# A nanobody against RNA polymerase subunit sigma-24, mutant by mutant

The target, sigma-24 from Cytophagales (possibly one domain of it): MDEIQLWTAFQSGDEEAYTKLYQLHIRAMYRYGMSLVAASEAFVLDCVHDVFTEIWVKRTRLTTPTSVRHYLLKALKIRIIHLLERKEHPFQSLTETDYDALWTEPNDLELLEELEAVNSRKERLLRLIAQLPPRQQEALKLRFVENMNYNQIGDVMDVNHQSAKNLVFRAVEKLRGWVILPFLTFFIFFMNK

The starting nanobody: QVQLVESGGALVQPGGSLRLSCAASGFSFMIPSMRWYRQAPGKEREWVAAIYDFGNIATYEDSVKGRFTISRDDARNTVYLQMNSLKPEDTAVYYCAAWGFFLGRVPADPGPELHWGQGTQVTVSS

The predicted pose of the binder on its target:
Amino acid sequence: MDEIQLWTAFQSGDEEAYTKLYQLHIRAMYRYGMSLVAASEAFVLDCVHDVFTEIWVKRTRLTTPTSVRHYLLKALKIRIIHLLERKEHPFQSLTETDYDALWTEPNDLELLEELEAVNSRKERLLRLIAQLPPRQQEALKLRFVENMNYNQIGDVMDVNHQSAKNLVFRAVEKLRGWVILPFLTFFIFFMNK
Amino acid sequence: QVQLVESGGALVQPGGSLRLSCAASGFSFMIPSMRWYRQAPGKEREWVAAIYDFGNIATYEDSVKGRFTISRDDARNTVYLQMNSLKPEDTAVYYCAAWGFFLGRVPADPGPELHWGQGTQVTVSS
Repeated sequence: MDEIQLWTAFQSGDEEAYTKLYQLHIRAMYRYGMSLVAASEAFVLDCVHDVFTEIWVKRTRLTTPTSVRHYLLKALKIRIIHLLERKEHPFQSLTETDYDALWTEPNDLELLEELEAVNSRKERLLRLIAQLPPRQQEALKLRFVENMNYNQIGDVMDVNHQSAKNLVFRAVEKLRGWVILPFLTFFIFFMNK
Repeated sequence: QVQLVESGGALVQPGGSLRLSCAASGFSFMIPSMRWYRQAPGKEREWVAAIYDFGNIATYEDSVKGRFTISRDDARNTVYLQMNSLKPEDTAVYYCAAWGFFLGRVPADPGPELHWGQGTQVTVSS
């Protein structure tokens, strides 16, 4: 059963369809939520559960989304931001002003330490991605981990298509700028595969 | 009817151990998270531990980390709280709570609610 069929069944009160939607999306939602905040796993998982409770309560009033995944990721982001603004706890705000204000550029020693801790080329790339400004990390993960197009990324991040494209472009360019010359050649070859 | 029934509360000496159980019945399918809370006399109910179906992730309040362990037995729909190195400040009524789909919810309820058990008394006598 495809996701739109699951969505329609859940709106009609099908508990198995609703449970299946949760099982299909919990991993992606958890990954995304953990990338947004320096908060506990419990906080992120509770936000996921809040999203699922709300869609159940409102199920007959919801429209059918073009993409269930991107709808759920956007709903999760909105829930996380809403709770953090109410609690006055430290959290990196995802506003449009200076979104990356708390981020600092890693120096060469910091980058070498990150890469020396791992043997896997994939894990090394993930470690480098973690050093990017937060909004660039978010856009890159949505693009390459969640396989979203730029319109979907823009909707989740509440920016237009071009801004989403620019965030991904800047993320890739920053990664290229951090790769030592031998790694740059290897990195370009890897990204083209 | 959904029911959560705690058991295992007892009087124990400081440094002792106790295992609480919470048996869940009346559910039609999975329970995404199970939690333990506690309430000492004259205090607000506080969160102690939670276990999630996702990845069997377990989380704990700071004062119980390393001493308490939450676990679940899906075959019996039961969650456990193993409490070691008990202290007098652990004295409280311990409540099991479940966040689960369709646990007797009224459709018009606007927000997430935890479903609660009746509680079990734990007393650590110094």

The site is mostly helical. The nanobody's first binding loop, CDR1, meets target Thr19, Tyr22 and Gln23 and forms a salt bridge to Asp46. CDR2 reaches from target Ile26 and Tyr30 to His49, while CDR3 meets an aromatic patch that includes target Tyr18, Phe52 and Trp56. Numbering runs sequentially along each chain, with no antibody scheme.

Every structure and binding outcome here is computed, not measured. Each mutant is built on and compared with the best design so far, called the reference.

## The CDR2 contacts and the CDR3 loop

What happens when the binder takes phenylalanine 54 to valine, isoleucine 57 to tyrosine, proline 107 to methionine and glycine 111 to valine?

Result: Computed binding goes down, and the start remains the reference. There, binder Phe54 rests against target Ile26, Arg27 and Tyr30, and binder Ile57 against Tyr30, Glu41 and Leu45. Disturbing this largely hydrophobic fit may be costly, but the mutant cannot be placed reliably and no single mutation can be blamed.

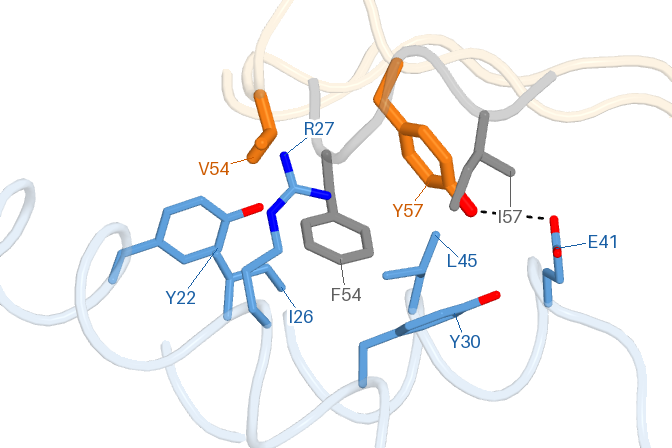
Phenylalanine 54 to valine and isoleucine 57 to tyrosine near target Ile26, Tyr30 and Leu45, with old side chains gray, new ones orange and target residues blue. The close-ups each come from a single predicted structure, whose polar contacts are dashed; the text counts only contacts that most of the models share.

What about valine 106 to tyrosine?

Result: Computed binding goes up, making this mutant the reference. Neither side chain holds a steady contact with the target. Binder Tyr52 gains packing against target Asp46, so the benefit may be indirect.

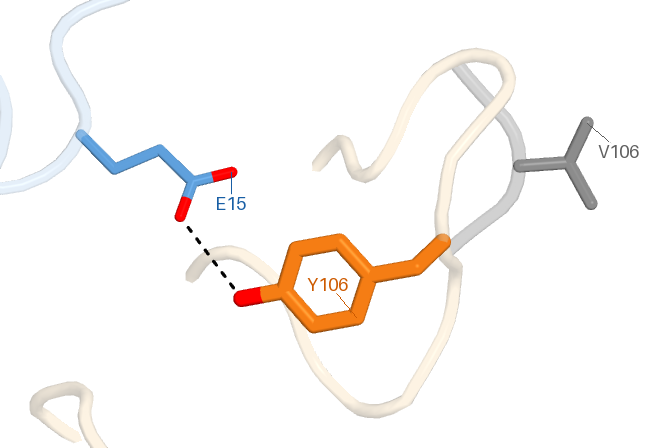
Valine 106 to tyrosine near target Glu15, with the old binder laid onto the new pose.

Does aspartate 109 to glycine make a difference?

Result: Computed binding stays about level, so the reference stands. Binder Asp109 only grazes target Trp56. Glycine loses that touch and the pose shifts, suggesting that the aspartate adds little.

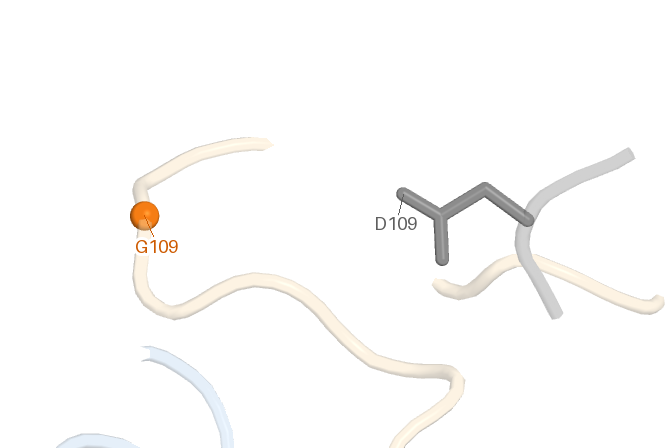
Aspartate 109 to glycine, with no target residue close enough to draw.

How does tyrosine 52 to aspartate fare?

Result: Computed binding goes down sharply, and the tyrosine stays. Binder Tyr52 lies against target Ala42, Leu45, Asp46 and His49 and hydrogen-bonds to Asp46. The mutant has no dependable pose, plausibly because it removes the ring and brings a negative charge toward another.

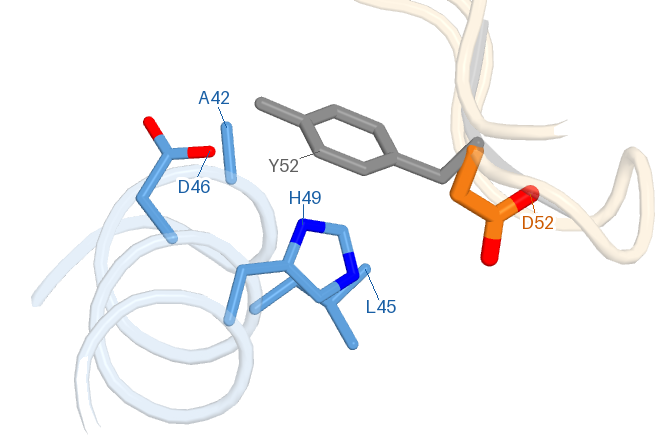
Tyrosine 52 to aspartate, laid onto the earlier pose beside target Ala42, Leu45, Asp46 and His49.

What does aspartate 109 to tryptophan do?

Result: Computed binding goes down, and the mutation is dropped. The new ring finds no lasting partner. In a shifted pose, binder Asp53 gains a hydrogen bond to target Tyr22, but binder Met30 loses packing against Thr19 and Tyr22, as does binder Pro32 against His49. Since glycine is tolerated here, bulk may be what unsettles the fit.

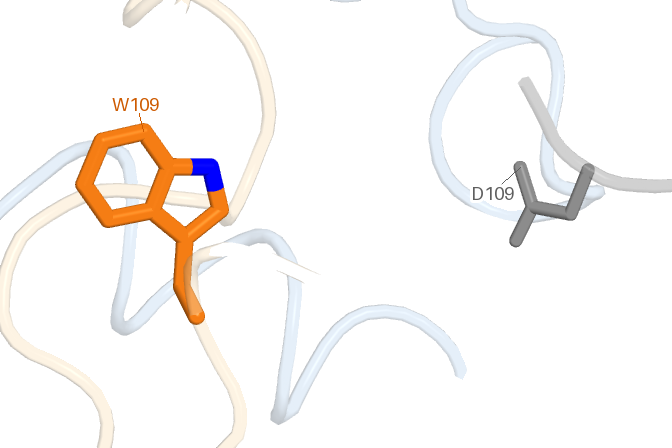
Aspartate 109 to tryptophan, with no target residue near enough to show.

## Around target Tyr18, His49 and Trp56

What follows from combining proline 32 to tyrosine, phenylalanine 54 to proline, tryptophan 99 to arginine and phenylalanine 102 to glycine?

Result: Computed binding goes far down, leaving the reference unchanged. Beforehand, binder Pro32 and Trp99 touch target His49, binder Phe54 covers the Ile26 patch, and binder Phe102 meets Glu15, Tyr18 and Trp56. No reliable pose emerges afterward, perhaps because so much aromatic surface is replaced at once.

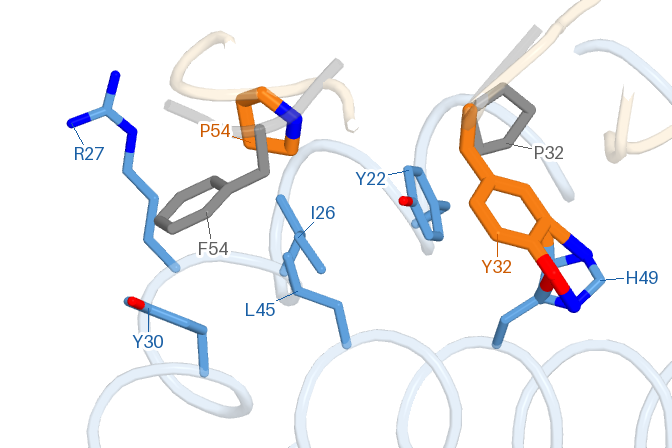
Phenylalanine 54 to proline and proline 32 to tyrosine near target Tyr22, Ile26, Tyr30 and His49.

And phenylalanine 102 to valine on its own?

Result: Computed binding goes down steeply, so Phe102 is kept. Its ring spans target Glu15, Tyr18 and Trp56, while the valine mutant has no trustworthy placement. Valine is also hydrophobic, so reach or a flat aromatic face probably matters in this reference.

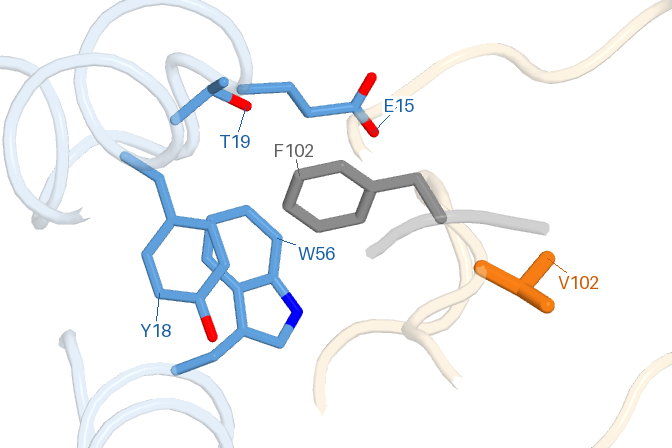
Phenylalanine 102 to valine, laid onto the earlier pose beside target Glu15, Tyr18 and Trp56.

How does the binder respond to leucine 103 to glutamine, aspartate 109 to glycine, glutamate 113 to leucine and leucine 114 to phenylalanine?

Result: Computed binding goes up, and all four mutations enter the reference. Previously unengaged positions join in: binder Leu113 nestles against target Tyr18 and Thr53, and binder Gln103 makes a backbone hydrogen bond to Glu15. Binder Gly109 and Phe114 have no steady partners.

Binder Trp99 also gains target Tyr22 and Phe52 and a hydrogen bond to Thr53, although binder Pro32, Ile57 and Phe102 lose some packing. Leucine plausibly suits the aromatic patch better than glutamate, but the credit belongs to the group.

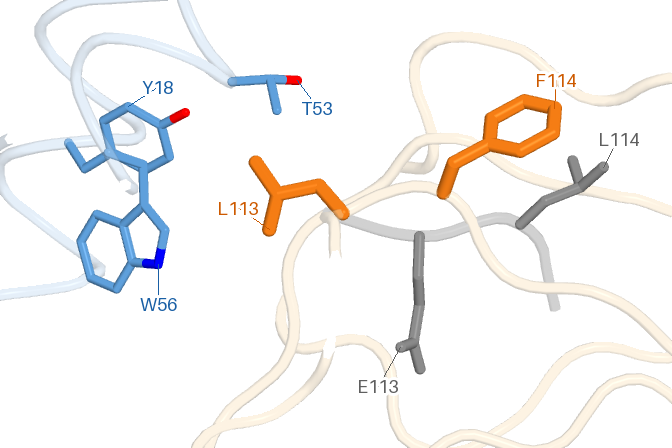
Glutamate 113 to leucine and leucine 114 to phenylalanine, with target Tyr18, Thr53 and Trp56.

## Binder position 99 and the His49 helix

What comes of phenylalanine 54 to glycine, tryptophan 99 to lysine, arginine 105 to alanine and proline 112 to glycine?

Result: Computed binding goes down a long way, and none is kept. The mutant cannot be positioned with confidence. Binder Arg105 and Pro112 have no steady contacts in the reference, so suspicion falls on the rings removed from the target's Ile26 and His49 patches.

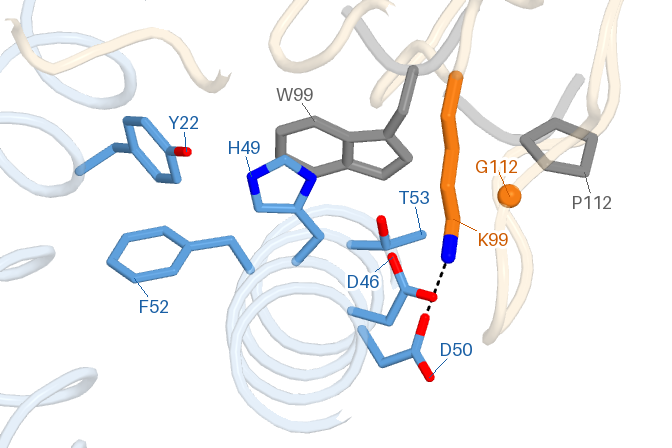
Tryptophan 99 to lysine and proline 112 to glycine, with target Tyr22, His49, Phe52 and Thr53.

What if the only mutation is tryptophan 99 to phenylalanine?

Result: Computed binding goes down, so Trp99 remains. Phenylalanine keeps target His49 but loses Tyr22, Phe52 and the hydrogen bond to Thr53, consistent with a smaller ring that lacks an NH donor. Elsewhere, binder Tyr106 loses target Trp56, while binder Ile57 regains Leu45.

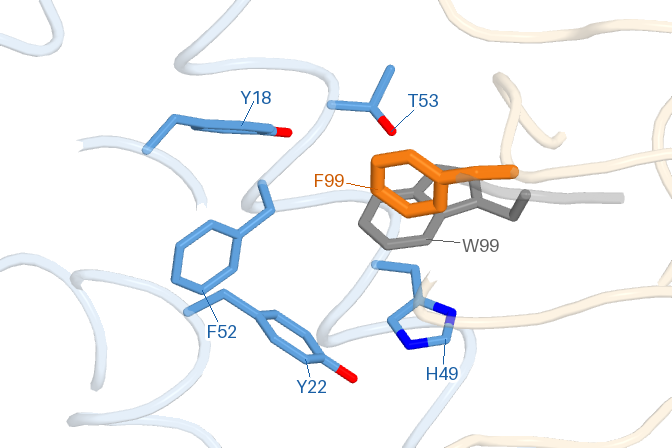
Tryptophan 99 to phenylalanine among target Tyr22, His49, Phe52 and Thr53.

Where do aspartate 53 to proline, phenylalanine 54 to arginine, tryptophan 99 to arginine and proline 107 to serine lead?

Result: The reference holds, as computed binding goes down heavily. Of the replaced binder residues, only Phe54 and Trp99 steadily engage the target. Charged arginines may substitute poorly for their packing, though there is no reliable pose to confirm it.

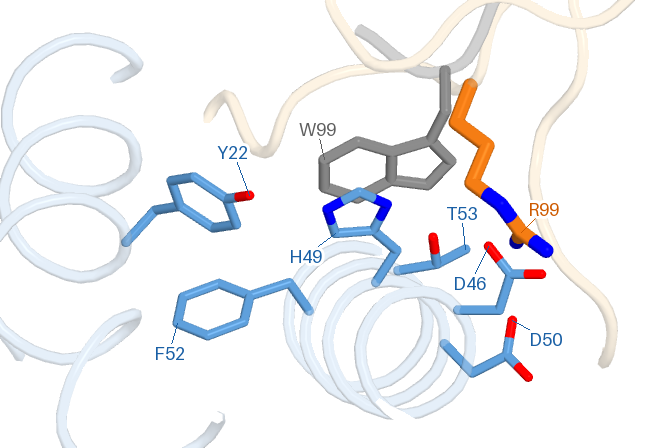
Tryptophan 99 to arginine, laid onto the earlier pose near target Tyr22, His49, Phe52 and Thr53.

How about methionine 30 to leucine, arginine 35 to tryptophan, tryptophan 99 to tyrosine and glycine 104 to alanine?

Result: Computed binding goes far down, and the set is discarded. Binder Arg35 can no longer form its salt bridge with target Asp46, and binder Trp99 is replaced too. Binder Met30 and Gly104 had only brushed the target. With the mutant's placement uncertain, these effects cannot be separated.

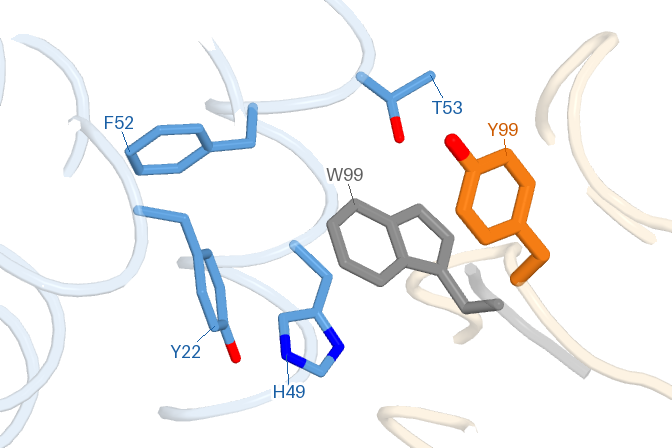
Tryptophan 99 to tyrosine, laid onto the earlier pose near target Tyr22, His49, Phe52 and Thr53.

## The edge at target Glu15 and Thr19

What is the effect of glycine 104 to leucine?

Result: Computed binding goes down, and glycine is retained. Binder Gly104 skims target Glu15, whereas leucine finds no stable contact. The pose shifts, and binder Ser28 hydrogen-bonds to Glu15 in place of binder Gln103. Binder Trp99 and Tyr106 lose target Tyr22 and Trp56, respectively. The loop may need glycine's small size or flexibility.

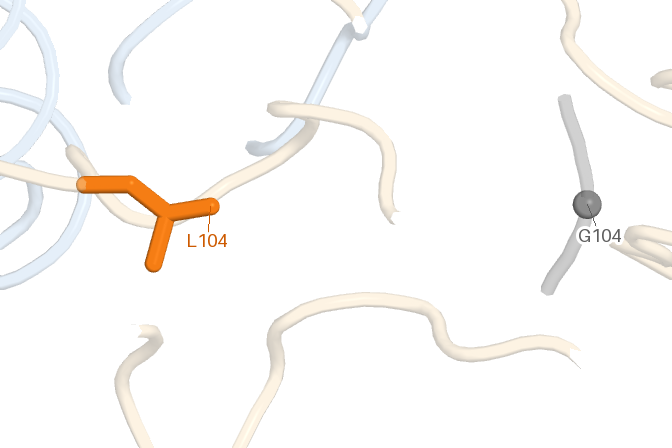
Glycine 104 to leucine, with no target residue within drawing range.

What happens with serine 28 to histidine, phenylalanine 29 to asparagine, methionine 30 to phenylalanine and tryptophan 99 to serine?

Result: Computed binding is about unchanged, and the reference stays. Binder Ser99 holds none of tryptophan's contacts, but CDR1 engages differently in a shifted pose. Binder Asn29 trades target Thr19 for a hydrogen bond to Glu15, which binder His28 lightly touches, and binder Phe30 leans on Thr19 and Tyr22. These gains may offset the missing tryptophan.

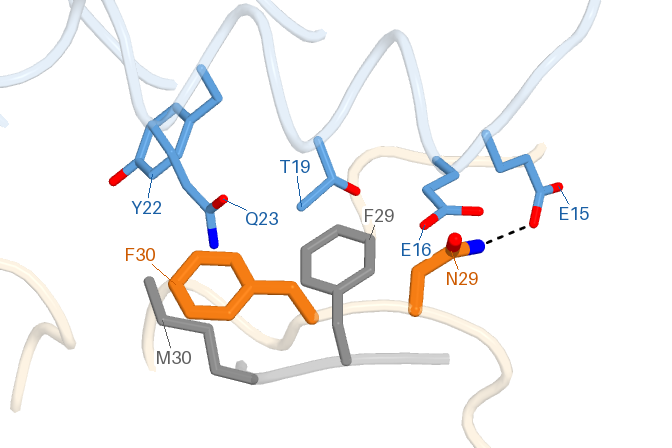
Methionine 30 to phenylalanine and phenylalanine 29 to asparagine near target Glu15, Thr19 and Tyr22.

What does phenylalanine 29 to proline bring?

Result: Computed binding goes up, and this mutant becomes the reference. Both residues sit against target Thr19. The pose shifts and binder Gln103 loses its backbone bond to Glu15, so the contacts do not explain the gain. Proline may help by stiffening CDR1.

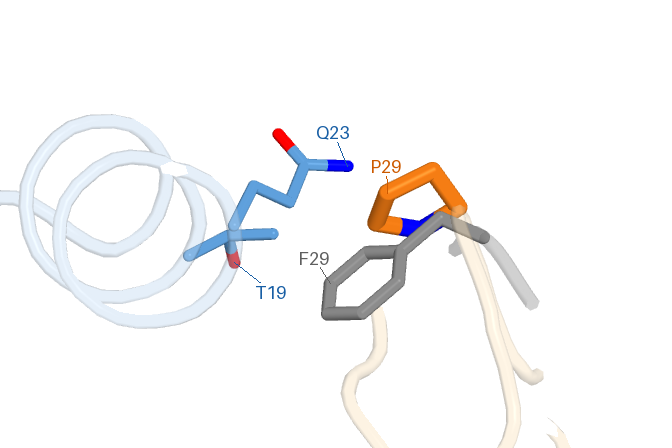
Phenylalanine 29 to proline near target Thr19 and Gln23, with the old binder laid onto the new pose.

## The whole interface

This last mutant is the best overall, with computed binding far above the start and a confidently predicted interface. It carries Pro29, Gln103, Tyr106, Gly109, Leu113 and Phe114.

Its sequence: QVQLVESGGALVQPGGSLRLSCAASGFSPMIPSMRWYRQAPGKEREWVAAIYDFGNIATYEDSVKGRFTISRDDARNTVYLQMNSLKPEDTAVYYCAAWGFFQGRYPAGPGPLFHWGQGTQVTVSS

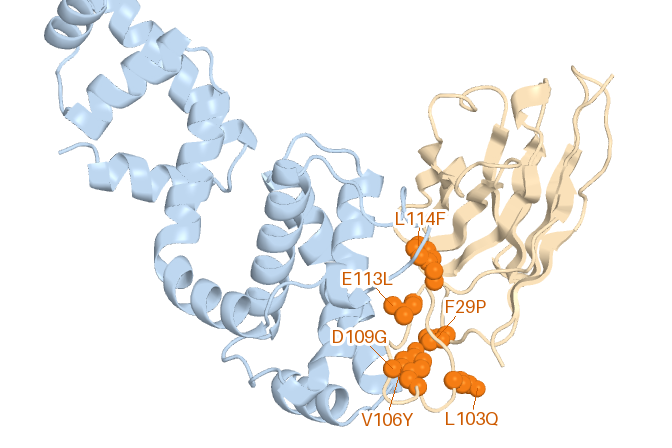
The final complex, with the target pale blue, the binder pale orange and side chains that differ from the start as orange spheres.

In this model, binder Tyr106 meets target Glu15 and Trp56, binder Pro112 meets Tyr18 and Trp56, and binder Arg35, Tyr37, Trp47 and Phe114 engage the target loop at Phe91 and Gln92. Binder Phe102 and Leu113 are no longer among the steady contacts, so their roles seem to depend on the pose.

The predictions favor aromatic packing with well-placed polar partners. On the binder, that means Tyr52 bonding to target Asp46, Phe54 over the Ile26 patch, and Trp99 spanning Tyr22, His49 and Phe52 while bonding to Thr53. Binder Arg35 supplies a salt bridge and Phe101 another ring, though neither they nor Phe54 are tested alone. Around this core, the models prefer proline at 29, glycine at 104 and tyrosine at 106.

They argue against aspartate at 52, valine at 102, bulky residues at 104 or 109, and shrinking Trp99 without compensating contacts elsewhere.